Student: The target is the lumazine-binding protein from Prevotellaceae, with this sequence: MKKFLFFMILSIGLVFASCKKETPDPGYFAGIAAKGYYDLLLEGKYNDFVAGYNQPNRIPKGYHEQLLLNARMFMEQQQEEHKGLAGIHVLHAKADTARHVADVFLQMVYGDSTKEQVVVPMVLVHGDWKMR

The starting nanobody, numbered sequentially along its chain, is: QVQLQESGGGLVQAGGSLRLSCAASGTTISKKIMGWYRQAPGKQREWVAGIYSNGRIDYADFVKGRFTISRDNAKNTVFLQMNSLKPEDTAVYYCNRESLLPGVTIGPWGKGTQVTVSS

Tutor: All the structures and binding outcomes we discuss are computed predictions, and none comes from an experiment.

Student: What does Lys32Tyr do in the nanobody's CDR1?

Tutor: Predicted binding is weaker. Lys32 forms a salt bridge with Glu81 on a target helix, and with neutral tyrosine there, the complex has no reliable pose. This particular parent may depend on the charge pair, so it keeps its lysine.

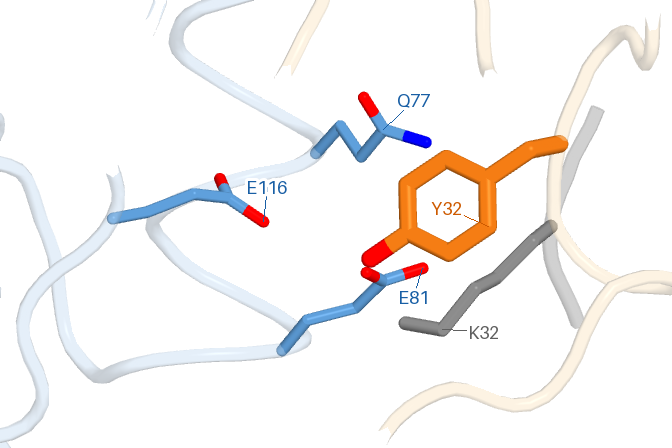
Lys32Tyr near target Gln77, Glu81 and Glu116, with the old side chain gray, the new one orange and target residues blue. These views use one predicted model apiece and draw its polar contacts as dashes; only those that persist from model to model count as bonds in the text.

Student: How about Leu100Trp together with Gly107Leu, both in CDR3?

Tutor: Predicted binding is much stronger. Leu100 lies against target Asn70 and Met73, with a backbone hydrogen bond to Asn70. Tryptophan instead spreads along that helix over Met73, Phe74 and Gln77, and hydrogen bonds to Gln77. Leu107 keeps glycine's backbone hydrogen bond with target Gln117 and adds packing against Phe105, Gln117 and Val119 on the target's strands.

Nearby, the binder's Val104 picks up target Val118, while Ile106 loses it and Ser99 eases off Phe74. Both larger side chains plausibly bury more nonpolar surface, though we cannot divide the credit. This variant becomes the parent.

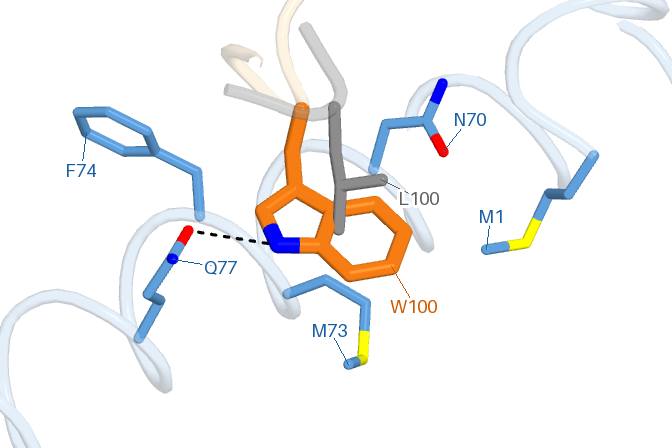
Leu100Trp with target Asn70, Met73, Phe74 and Gln77.

Student: And Leu101Arg, next along the loop?

Tutor: That is predicted to be very harmful. Leu101 nestles among the target's Tyr38, Phe49, Ala71 and Phe74, and the arginine variant cannot be placed with confidence. Burying a charge among such hydrophobic groups means stripping away its water with little in return, which is the likely problem. Leucine stays.

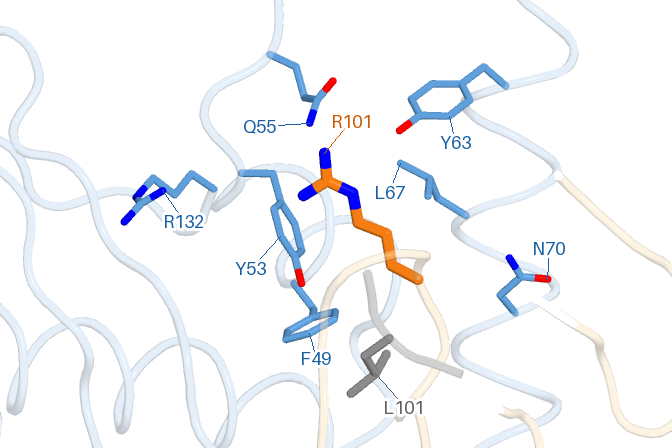
Leu101Arg with target residues including Phe49, Tyr53, Leu67 and Asn70.

Student: What happens with Leu107Ile?

Tutor: It weakens predicted binding. Leucine's packing on target Phe105, Gln117 and Val119 and its backbone bond to Gln117 give way to no consistent contact, although binder Lys32 gains a hydrogen bond to target His82. Isoleucine is just as greasy but branches closer to the backbone, so shape seems to matter here. The parent is unchanged.

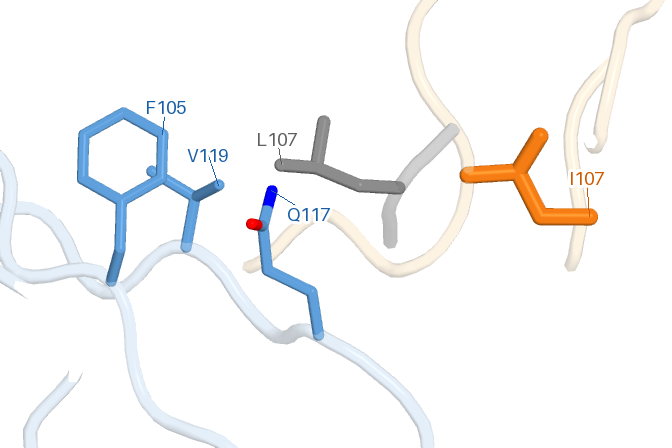
Leu107Ile with target Phe105, Gln117 and Val119.

Student: What about Asn54Pro in CDR2?

Tutor: This mutation is predicted to be helpful, and it carries forward. Neither residue makes lasting contact with the target. Elsewhere, binder Arg97 loses its salt bridge to target Glu81, and Trp100 its hydrogen bond to Gln77, so the contacts do not explain the gain. Proline restricts the backbone and might steady the loop, but that is conjecture.

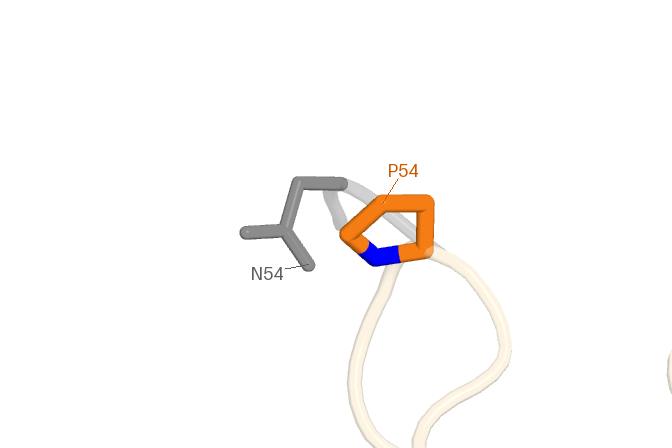
Asn54Pro, with no target residue near enough to draw.

Student: How does Leu107Asp fare?

Tutor: Predicted binding is far weaker, with no dependable pose. Leucine covers a largely nonpolar patch formed by target Phe105, Gln117 and Val119. A short, charged aspartate would cover it poorly, and the target's nearby Glu116 might repel it. The parent keeps Leu107.

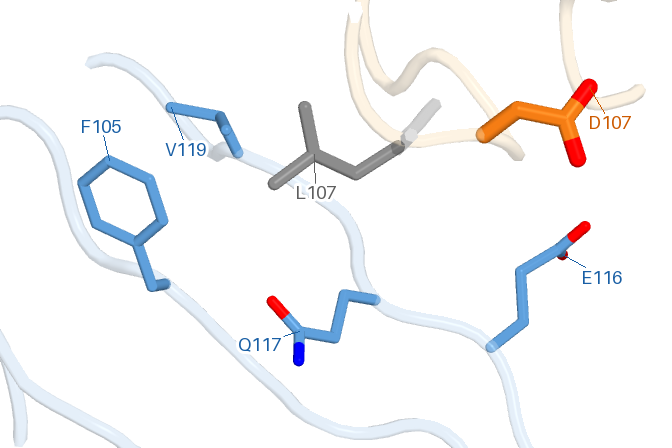
Leu107Asp laid onto the parent's pose, with target Phe105, Glu116, Gln117 and Val119.

Student: Suppose we combine Trp100Tyr and Leu107Phe?

Tutor: The pair is predicted to be harmful. Tyr100 retains tryptophan's contacts with target Met73, Phe74 and Gln77, and adds packing and a backbone hydrogen bond at Asn70. Phe107 still bonds to and touches target Gln117, but loses Phe105 and Val119. A rigid ring may fit that patch less well than leucine, though neither mutation is tested alone. Both are dropped.

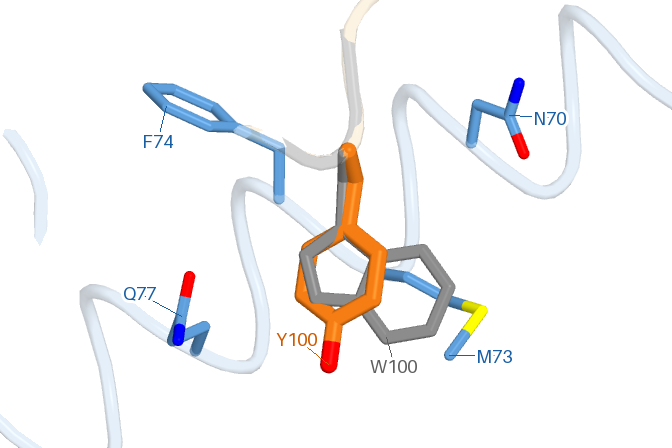
Trp100Tyr with target Asn70, Met73, Phe74 and Gln77.

Student: And Pro102Thr with Gly103Thr, in the middle of CDR3?

Tutor: Predicted binding falls sharply. Pro102 rests on target Tyr53 and Leu67 and makes a backbone hydrogen bond to Tyr53, while Gly103 only grazes Val119, Pro121 and Arg132. The variant has no convincing pose. Proline's rigidity and glycine's freedom to bend often shape a turn, so losing either could distort the loop. Both original residues remain.

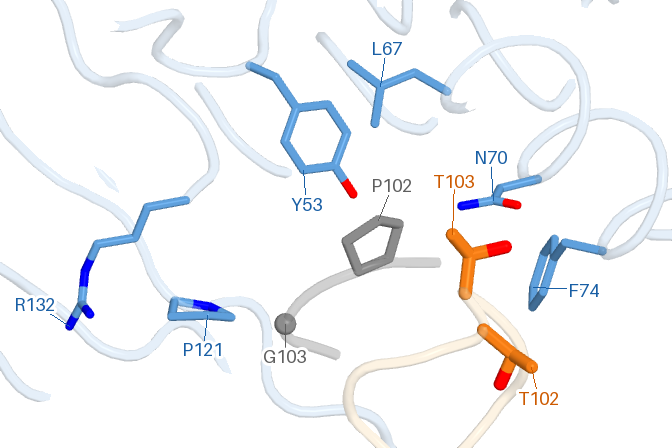
Pro102Thr and Gly103Thr laid onto the parent's pose, with target residues including Tyr53, Leu67, Pro121 and Arg132.

Student: What does the binder's Thr105Leu do?

Tutor: Here predicted binding is weaker, so threonine stays. Both residues make the same backbone-to-backbone hydrogen bond with target Val119, and leucine adds no packing of its own, though binder Trp100 gains contact with Asn70. The contacts offer no clear explanation. One possibility is that threonine, which favors extended backbones, better supports pairing with the target's strand.

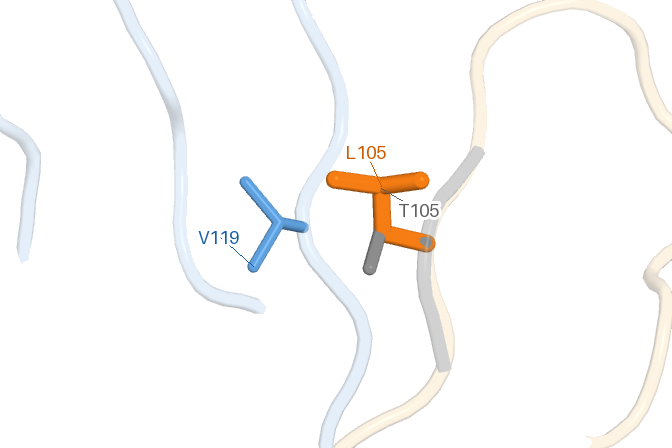
Thr105Leu beside target Val119.

Student: And its neighbor, Ile106Thr?

Tutor: The prediction is a large loss of binding. Ile106 leans against target Glu116, between binder residues that hydrogen bond to the same strand. With threonine, the pose becomes uncertain. Both side chains branch near the backbone, so isoleucine's extra nonpolar bulk is probably what counts. We keep it.

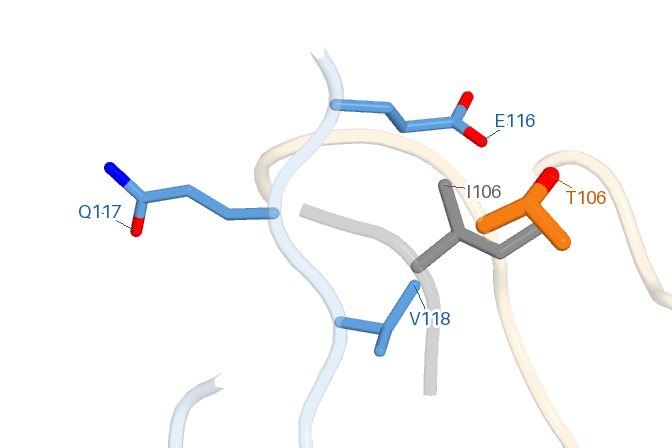
Ile106Thr laid onto the parent's pose, with target Glu116, Gln117 and Val118.

Student: What if Lys32Tyr is made in the present parent, which has Pro54, Trp100 and Leu107?

Tutor: Now predicted binding is stronger, and the variant becomes the parent. The salt bridge to target Glu81 goes, but Tyr32 settles against Gln77, and binder Lys31 gains a backbone hydrogen bond to Gln77. Leu101 loses its contact with target Ala71.

Perhaps the remodelled CDR3 holds the complex well enough that the salt bridge is dispensable, letting tyrosine find a place on the helix. A mutation's effect can depend on the sequence around it.

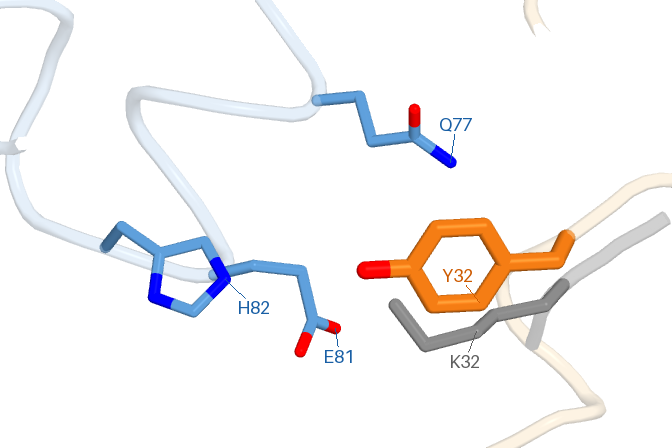
Lys32Tyr with target Gln77, Glu81 and His82.

Student: What comes of Pro102Leu with Thr105Ala?

Tutor: Together they are predicted to be very harmful, and neither is kept. Leu102 preserves proline's packing on target Tyr53 and Leu67 and the backbone bond to Tyr53. Ala105 preserves the backbone bond to Val119, and binder Leu101 even regains Ala71. Contacts therefore do not account for the loss. A floppier loop might, since it costs more to order on binding, but either mutation could be responsible.

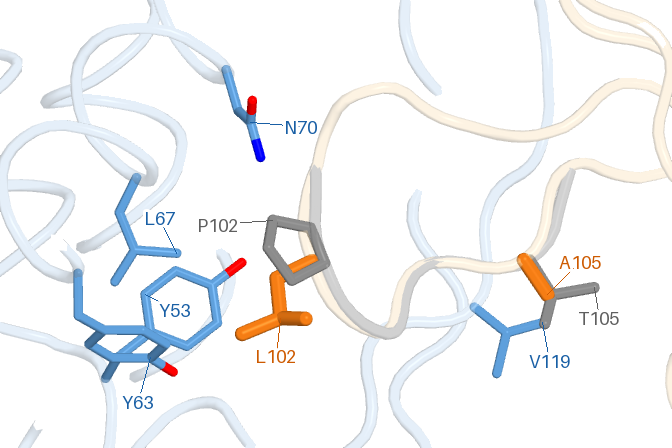
Pro102Leu and Thr105Ala with target Tyr53, Tyr63, Leu67, Asn70 and Val119.

Student: How about Gly103Val by itself?

Tutor: It greatly weakens predicted binding, leaving no trustworthy pose. Glycine merely brushes target Val119, Pro121 and Arg132, so it has little contact to lose. More likely, the loop needs a bend or a close approach that a branched side chain obstructs, which would also fit the earlier variant with threonine here. Glycine stays.

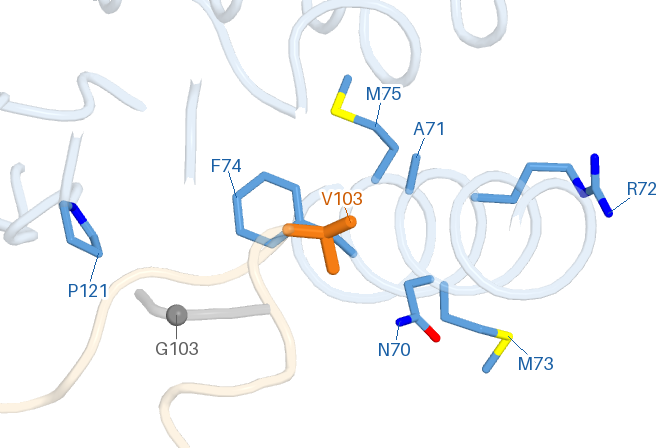
Gly103Val laid onto the parent's pose, with target residues including Asn70, Ala71, Phe74 and Pro121.

Student: What about Ser99Glu, Pro102Phe and Leu107Gln in one variant?

Tutor: Predicted binding is much weaker, and the pose is unresolved. Ser99 lightly touches target Phe74, so glutamate would bring a charge beside that ring. Phenylalanine removes the proline that sits on Tyr53 and Leu67, and glutamine puts a polar group where leucine covers Phe105 and Val119. Any of these could hurt, and the parent stands.

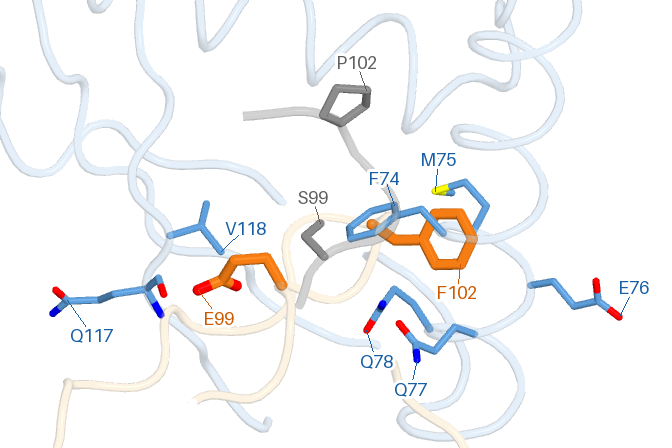
Ser99Glu and Pro102Phe laid onto the parent's pose, with target residues including Phe74, Gln77, Gln117 and Val118.

Student: And Ile33Arg in CDR1, with Gly55Asp and Arg56Asn in CDR2?

Tutor: The combination is predicted to be helpful and is kept. None of these positions touches the target consistently, before or after, so direct contacts give no reason. Loop shape or surface charge may play a part, but no single mutation can be credited.

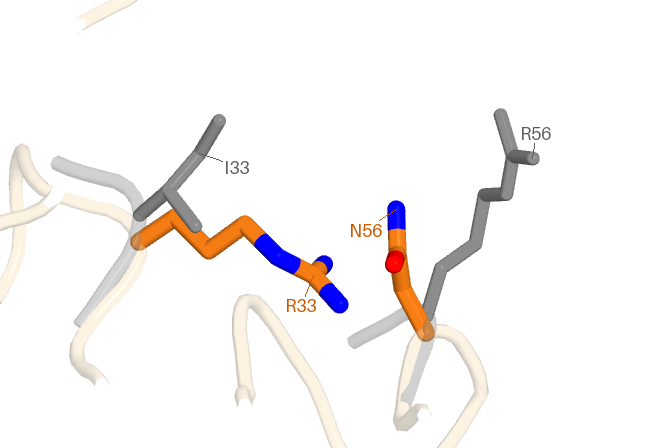
Ile33Arg and Arg56Asn, with no target residue close enough to show.

Student: Which design is best overall?

Tutor: That last variant, with a confidently modelled interface and far stronger predicted binding than the start. It carries Lys32Tyr, Ile33Arg, Asn54Pro, Gly55Asp, Arg56Asn, Leu100Trp and Gly107Leu: QVQLQESGGGLVQAGGSLRLSCAASGTTISKYRMGWYRQAPGKQREWVAGIYSPDNIDYADFVKGRFTISRDNAKNTVFLQMNSLKPEDTAVYYCNRESWLPGVTILPWGKGTQVTVSS

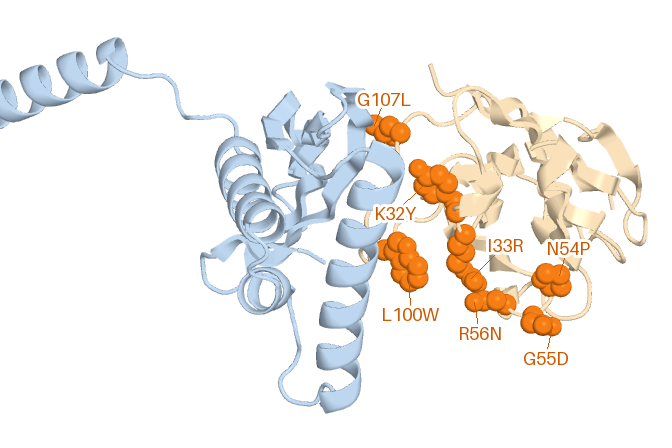
The final complex, with the target pale blue, the binder pale orange and side chains that differ from the start as orange spheres.

Student: So what does this target want from a binder?

Tutor: The predictions favor a largely hydrophobic CDR3 that spans the target's helices and pairs with its strand. On the helical side, they favor a large aromatic, Trp100, over target Met73, Phe74 and Gln77, and nonpolar Leu101 among Tyr38, Phe49 and Phe74. Pro102 against target Tyr53 and Leu67, followed by Gly103, appears to shape the turn.

Along the strand, binder Val104 and Ile106 supply nonpolar packing on target Val118 and Glu116, while Thr105 and Leu107 make backbone bonds to Val119 and Gln117. Leucine's shape seems especially suited to the patch around target Phe105.

At the edge, binder Arg97 pairs its positive charge with target Glu116, and Lys31 contacts Gln77 and Glu81. Tyrosine at 32 is favored only in the later background, and it makes no steady contact in the final model.

The predictions argue against charge at binder positions 101 and 107, isoleucine at 107, a branched side chain at 103, leucine at 105 and a smaller, polar residue at 106. They also favor keeping Pro102, although it is only ever replaced alongside other mutations.